# Mutating a minibinder against Edwardsiella FixJ

The target is the transcriptional regulatory protein FixJ from Edwardsiella.

Target sequence: MTIPPLIYIVDDDASVRDSLGFILEGYGMAVNAFADGERFLAAVDTSQPGCVILDLRMPGLSGMQVQQALLARESVLGVIFLSGHGDVPQAVEALQRGACHFLEKPIDSGSLLAAIEAAWQVSRQRLRERRHRQRLARLTARERQTFDLLCQGLKNQAVAERLHISLRTVEVHRANISRKLESASLLAFLSQCDATQTARDEDEPHVE

Starting binder: MRRIYREALEVLFENGLIDEETYEILSKRSITSKKDLRKFAYFIVFFFPSDKGRELYDELMEELDDEDFD

Structure prediction before any mutation:
């Protein structure tokens, strides 16, 4: 069971913050609540995985503006919007802009928990992808070329031929890639690459 | 205070407003202050803006006004 240890709540209504805090703390989550988007954005660590429950309509920065700021900071937080009137076009817009979920009041506890679980999984995936990109940035140009060819399914000899280097040099690159990617098994990464076609970074979506 | 909280939880559960998992989790909470009971009252009206939810809210808020909690 994977429930985030920390939830942010951003809503200008104290009764909403208290209501959500009450149930979420009951489930064992730590709650950090903010009355406005500006204070939230000043305090949040966008590199830490977690979830934020974000009111759509607030004085000052709206929920959509807060989401836009989080996107600009490449936040790994999963965003869940709350709405008091259930507007389908607004819900669709929020999801298209990267929100994990949109909940209409009144919310049952099951729907809230399900939304949090989904947003938590998105946050963890975003963190893994961010860490993977950071590790890939450590590769030299030759190591990156070697890695990309291995992900396409080429065996060491074919990589050596394609890059015009010795088989021994390919083996050195593989060892360095494994070390820099902090992978217990480079082969495990390569198996995933073969299945998904990884000519680009994971954060460039396919047609879906 | 615990009596009032437990009675309200039973009403929520018996009326199908909370499921068994939520009832069990909330039953384990120790509600010992006016602040905690007030948060619970807000939880009720926020999640269950029905006549029954509002009735429970009113009962809890009336108890908070009539009693001093330590």
């Amino acid at each position: 069971m994977t429930i985030p240890p920390l939830i942010y709540i951003v809503d200008d209504d104290a009764s909403v913050r208290d209501s959500l805090g009450f149930i979420l703390e009951g489930y064992g989550m730590a709650v950090n609540a903010f009355a406005d988007g500006e204070r939230f954005l000043a305090a949040v660590d966008t590199s830490q995985p977690g979830c934020v429950i974000l009111d759509l309509r607030m004085p000052g920065l709206s929920g959509m503006q807060v989401q836009q700021a989080l996107l600009a900071r490449e936040s790994v937080l999963g965003v869940i919007f709350l709405s008091g009137h259930g507007d389908v076009p607004q819900a669709v817009e929020a999801l298209q802009r990267g929100a994990c979920h949109f909940l209409e009041k009144p919310i049952d506890s099951g729907s809230l928990l399900a939304a949090i679980e989904a947003a938590w999984q998105v946050s963890r995936q975003r963190l893994r992808e961010r860490r993977h990109r950071q590790r890939l940035a450590r590769l030299t140009a030759r190591e990156r070329q070697t890695f990309d060819l291995l992900c396409q399914g080429l065996k060491n000899q074919a990589v050596a031929e394609r890059l015009h280097i010795s088989l021994r040099t390919v083996e050195v690159h593989r060892a360095n890639i494994s070390r820099k990617l902090e992978s217990a098994s480079l082969l495990a990464f390569l198996s995933q690459c073969d299945a998904t076609q990884t000519a680009r970074d994971e954060d460039e979506p396919h047609v879906e | 205070m615990r009596r009032i909280y437990r009675e309200a939880l039973e009403v929520l559960f018996e009326n199908g407003l909370i499921d068994e998992e939520t009832y069990e989790i909330l039953s384990k909470r120790s509600i010992t202050s006016k602040k905690d009971l007030r948060k619970f009252a807000y939880f009720i009206v926020f999640f269950f803006p029905s006549d029954k939810g509002r009735e429970l809210y009113d009962e809890l808020m009336e108890e908070l006004d009539d009693e001093d909690f330590d």

All structures, and all verdicts on whether a mutation strengthened, weakened or maintained binding, were computed rather than measured.

## K39R

Lys39, in the binder's third helix, lay against the target's Asp18 and Phe22. Replacing it with arginine was predicted to boost binding, and the mutant became the incumbent. Arg39 kept both contacts and added a salt bridge to the target's Glu25, although binder Leu26 lost touch with Phe22. Arginine's longer reach may have helped at this stage.

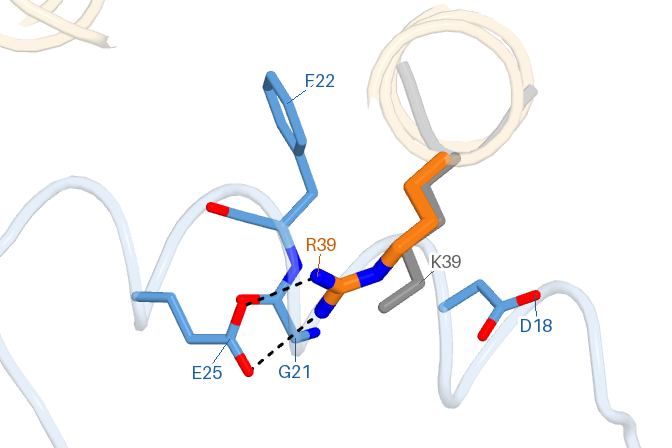
K39R beside Asp18, Gly21, Phe22 and Glu25, with the old side chain gray, the new one orange and target residues blue, as in every close-up. Here and below, any dashes link polar atoms that lie close in one sampled model; the text follows the consensus of the predictions, so the two can differ.

## T22I

Thr22, in the binder's second helix, hydrogen-bonded to the target's Tyr27 and Ser109. The isoleucine mutant ranked about level with the incumbent and was set aside. Ile22 only grazed target Ile23, Tyr27 and Ser109, while binder Leu26 regained Phe22. The threonine's hydrogen bonds appeared dispensable.

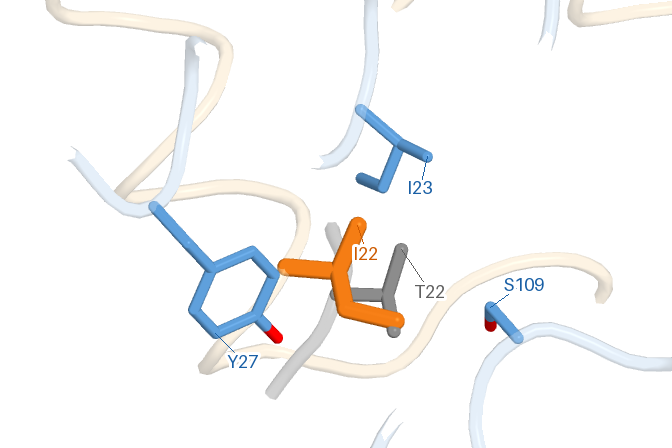
T22I near the target's Ile23, Tyr27 and Ser109.

## D36Y

The binder's Asp36, in the third helix, made only glancing contact with the target's Phe22. Tyrosine here was expected to hurt badly, and the mutant could not be placed reliably on the target. So faint a contact explained little, though a bulky ring might have crowded the binder residues around Phe22.

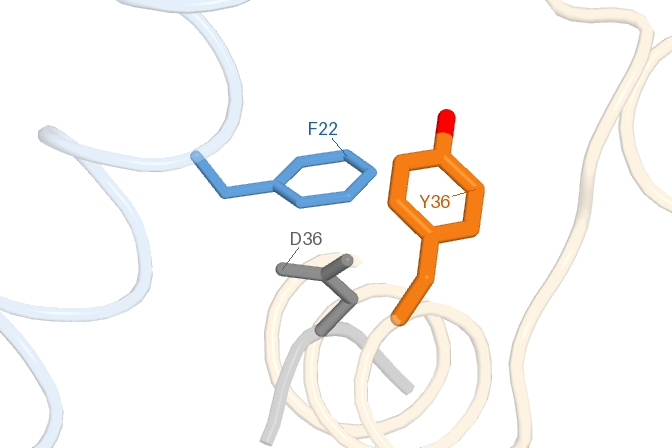
D36Y with the target's Phe22.

## R29L

From a binder loop, Arg29 hydrogen-bonded to the backbone of target Phe22, rested against Phe22 and Gly26, and formed a salt bridge with Glu25. With leucine in its place, the design ranked worse. Its binding position was uncertain, but leucine's side chain could have supplied neither polar interaction, a plausible reason for the decline.

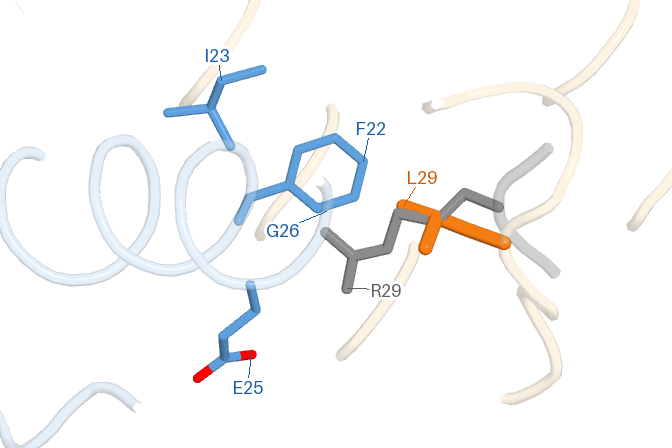
R29L alongside target Phe22, Ile23, Glu25 and Gly26.

## R29S

The same arginine, with its links to target Phe22, Glu25 and Gly26, was next changed to serine. This was predicted to diminish binding. Ser29 made no lasting contact with the target, although binder Leu26 recovered Phe22. Together, the two substitutions suggested that this position needed both length and polarity.

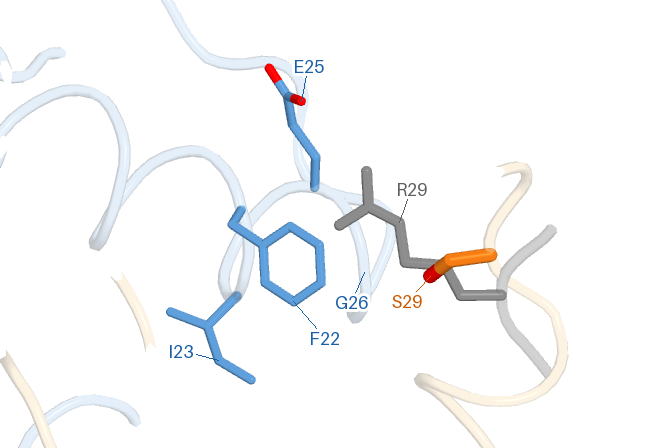
R29S alongside target Phe22, Ile23, Glu25 and Gly26.

## E21L

Glu21, in the binder's second helix, just brushed the target's Tyr27. Leucine left predicted binding essentially unchanged and was not kept. It skimmed the target's Leu113 instead, probably too lightly for its hydrophobic surface to matter.

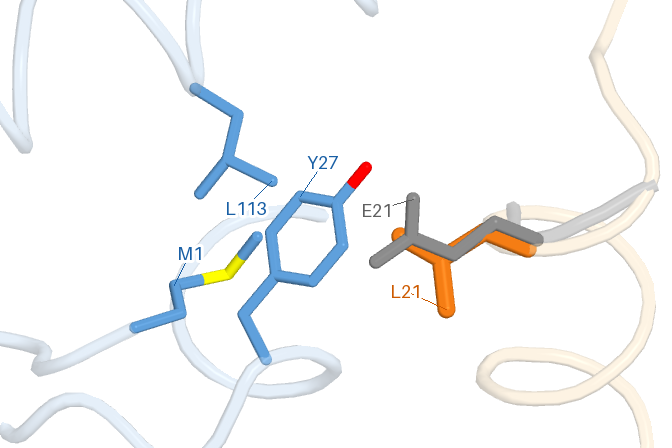
E21L with the target's Met1, Tyr27 and Leu113.

## F40I

Phe40, in the binder's third helix, pressed against the target's Phe22. The isoleucine mutant was expected to be a much weaker binder. No dependable bound arrangement emerged, so the cause was unclear, but a shorter, branched side chain may have been unable to reproduce the fit between two rings.

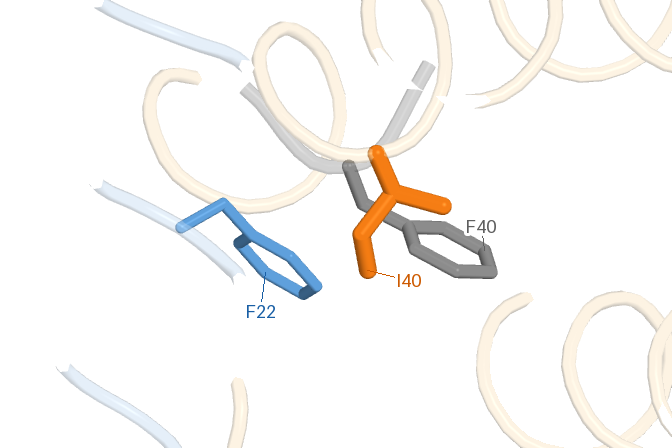
F40I laid onto the earlier design's pose, next to target Phe22.

## T22E

Binder Thr22, hydrogen-bonded to target Tyr27 and Ser109, was exchanged for glutamate. The mutation was expected neither to help nor to hurt, and threonine stayed. Glu22 bonded to Ser109 alone. With both hydrophobic and charged replacements tolerated, this position seemed to demand little.

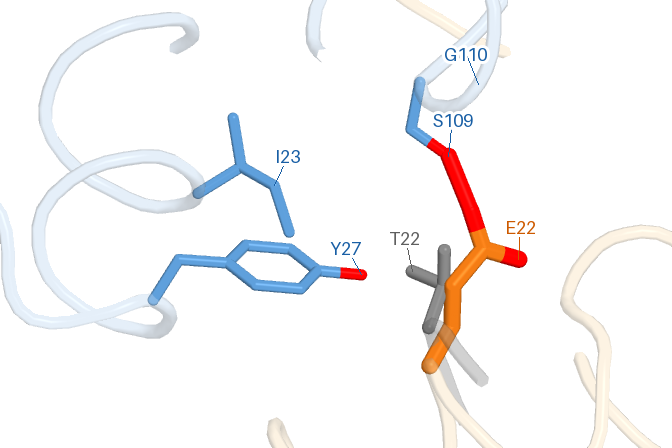
T22E near the target's Ile23, Tyr27, Ser109 and Gly110.

## F40W

Tryptophan replaced the binder's Phe40, whose ring met the target's Phe22. The mutant ranked far worse and had no trustworthy placement on the target. Aromatic character was apparently not enough. Since smaller and larger residues both fared poorly, phenylalanine's particular shape probably mattered, either at the interface or within the binder's own fold.

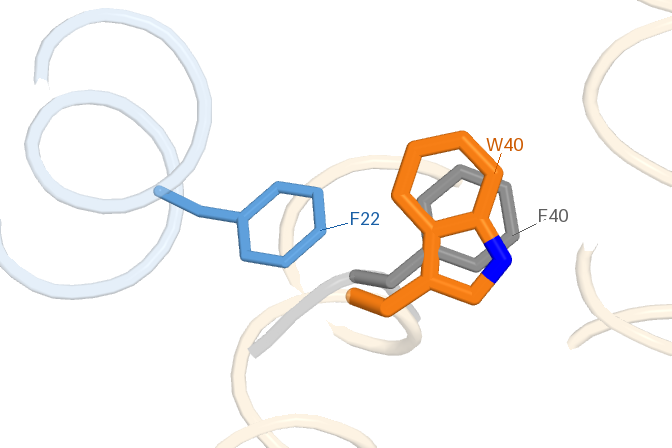
F40W next to target Phe22.

## F46N

Phe46, late in the binder's third helix, touched target Val16, Ser19, Leu20, Lys105 and Ile107. With asparagine there, the modelled interface improved greatly, and the mutant became the incumbent.

Asn46 gave up those contacts and hydrogen-bonded to both the side chain and the backbone of target Ser15. Elsewhere, binder Leu26, Arg39 and Phe47 gained contact with Phe22, Gly21 and Ser19, respectively, while Tyr42 and Phe43 lost their backbone hydrogen bonds to Ser19. A small amide may have suited this serine-bearing surface better than a ring, letting the helix settle differently.

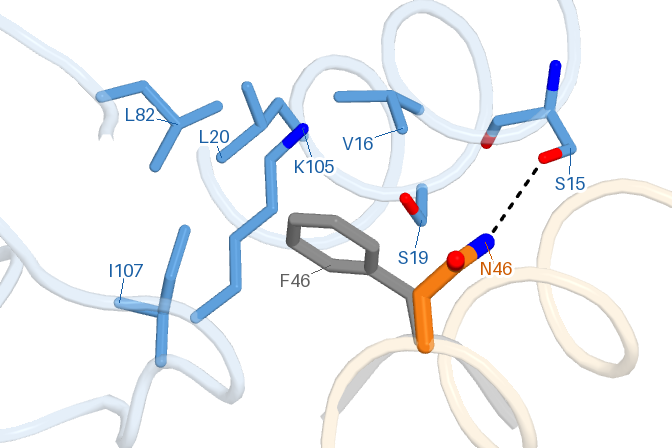
F46N among target residues including Ser15, Val16, Ser19, Leu20, Lys105 and Ile107.

## F43I

The binder's Phe43, midway along the third helix, covered target Ser19, Phe22 and Ile23. Isoleucine was predicted to diminish binding sharply. The mutant's position on the target was left in doubt, though a compact side chain plausibly could not span what the broad ring had covered.

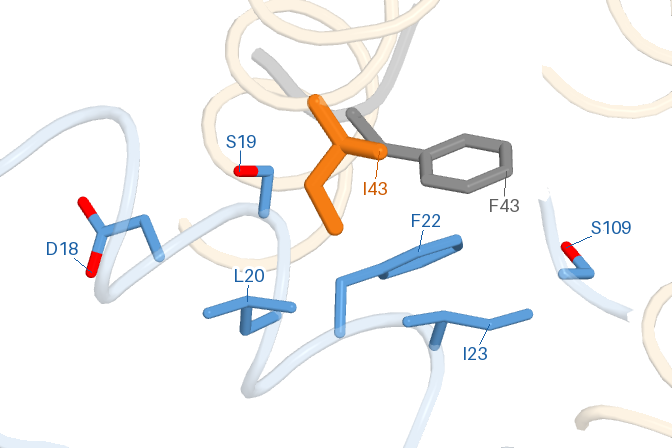
F43I laid onto the earlier design's pose, with target residues including Ser19, Phe22 and Ile23.

## R39M

Binder Arg39 now lay along target Asp18, Gly21 and Phe22, with a hydrogen bond to the Gly21 backbone and a salt bridge to Glu25. On mutation to methionine, the modelled interface deteriorated severely. Met39 retained only Asp18 and Phe22. In this incumbent, losing Gly21 along with the salt bridge may have been too much to absorb.

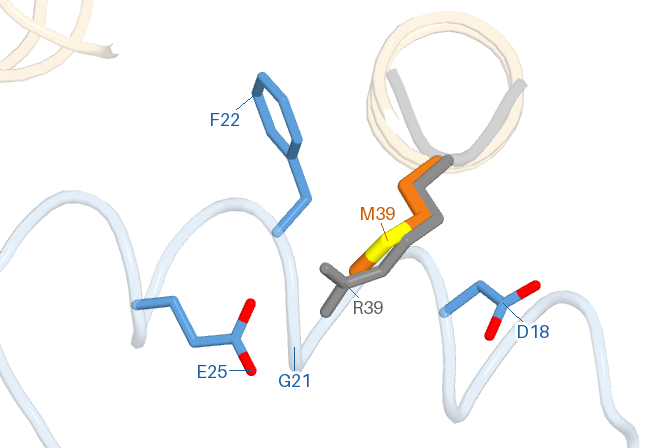
R39M beside the target's Asp18, Gly21, Phe22 and Glu25.

## F47M

Phe47, near the end of the binder's third helix, nestled against target Ser19, Ile107, Asp108 and Leu112. Methionine was expected to hurt considerably. It reached only Ile107, and binder Arg39 lost Gly21, although Asn46 gained a hydrogen bond to Ser19. A slim, flexible chain probably filled this largely hydrophobic patch less well than a ring.

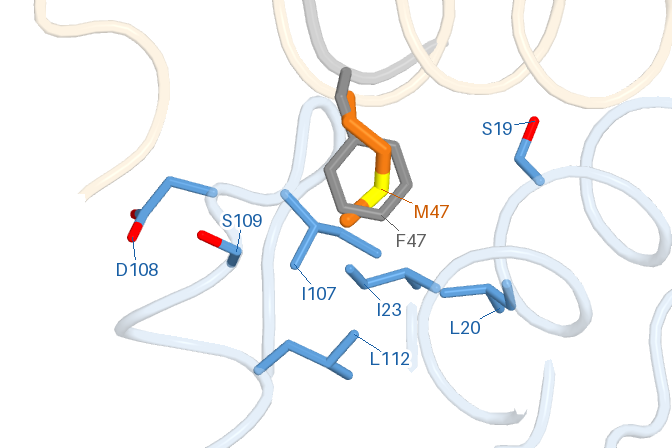
F47M amid target residues including Ser19, Ile107, Asp108 and Leu112.

## Y42A

Tyr42, in the binder's third helix, leaned on target Ser15, Asp18 and Ser19. The alanine mutant was expected to be a stronger binder and took over as the incumbent. Ala42 still touched all three residues, and binder Asn46 gained contact with Val16. The tyrosine ring was apparently unnecessary, and removing it may have let the two helices sit more snugly.

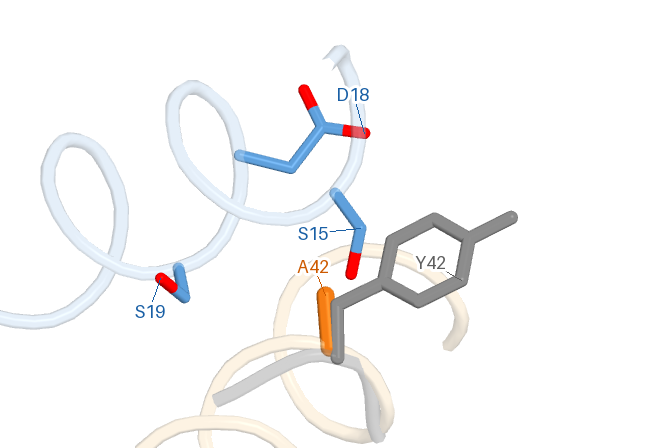
Y42A facing the target's Ser15, Asp18 and Ser19.

## R39M, with Ala42 present

In the new incumbent, binder Arg39 touched target Asp18, Gly21 and Phe22 and paired with Glu25, but lacked the hydrogen bond to Gly21. This time methionine ranked about the same, and arginine was retained. Met39 lost the salt bridge yet kept all three other contacts. With Ala42 nearby, close packing may have sufficed, so the value of the charge seemed to depend on its surroundings.

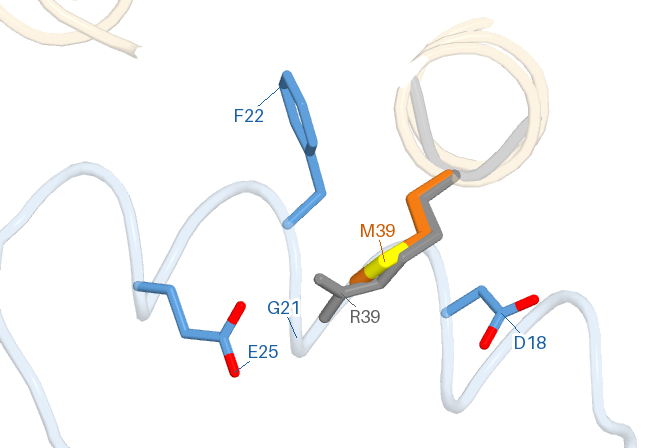
R39M in the Ala42 design, beside target Asp18, Gly21, Phe22 and Glu25.

## T22E, with Ala42 and Asn46 present

By now, binder Thr22 hydrogen-bonded only to the target's Tyr27. Glutamate made no appreciable difference to predicted binding and was not adopted. It bonded to Ser109 instead, and a backbone-to-backbone hydrogen bond appeared between binder Asn46 and target Ile107. Neither change seemed to bring a net gain.

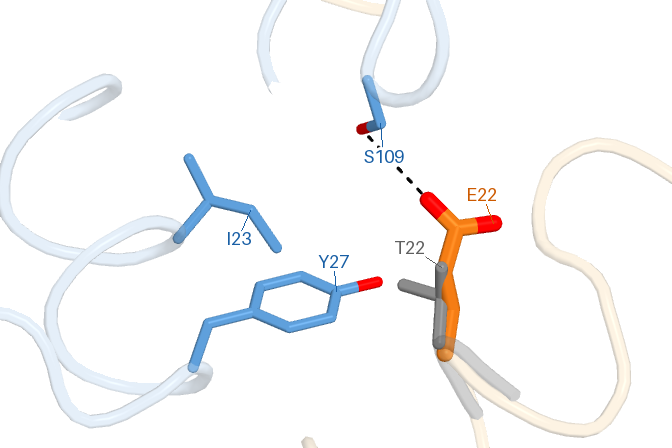
T22E in the Ala42 and Asn46 design, near target Ile23, Tyr27 and Ser109.

## K52A

Lys52, in the binder's fourth helix, had no persistent contact with the target. Alanine was expected to preserve binding, and the incumbent stood. Ala52 was equally detached, which probably explained the lack of effect.

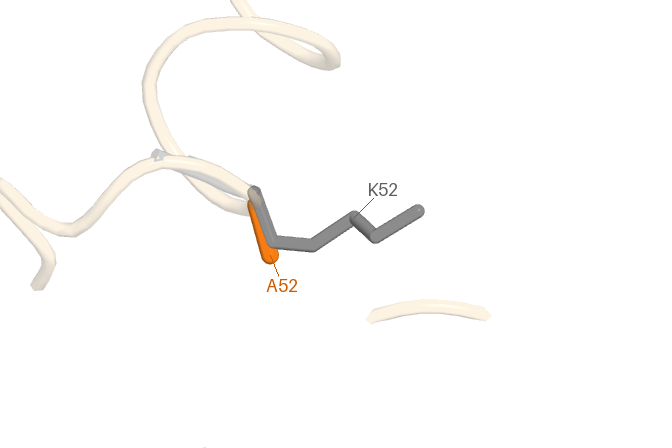
K52A, with no target residue close enough to be drawn.

## The final design

The best design carried K39R+Y42A+F46N. It ranked far better than the starting binder, and its interface was predicted with confidence.

Final sequence: MRRIYREALEVLFENGLIDEETYEILSKRSITSKKDLRRFAAFIVNFFPSDKGRELYDELMEELDDEDFD

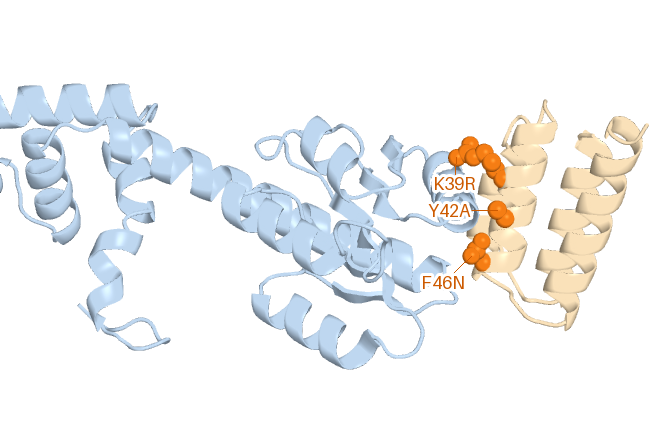
The final complex, with the target pale blue, the binder pale orange and the side chains that differ from the start as orange spheres.

## What this target wants from a binder

The predictions favored keeping phenylalanine at binder positions 40, 43 and 47. Phe40 and Phe43 met the target's Phe22, which was also surrounded by binder Tyr5, Leu26, Arg29 and Arg39. Phe47 extended the interface to target Ile23, Ile107 and Leu112. Every replacement tried for these three rings carried a large predicted cost.

Opposite the target's Ser15 and Ser19, the models preferred smaller side chains: alanine at binder position 42 and a hydrogen-bonding asparagine at 46. The largest predicted gain came from removing a ring that had looked well connected.

Near the target's Glu25, arginine was favored at binder position 29 and was the safest choice at 39, where methionine matched it only once Ala42 was present. Binder positions 21, 22 and 52 tolerated the changes tried but offered no gain.

The predictions argued against tyrosine at 36, leucine or serine at 29, and either shrinking or enlarging Phe40.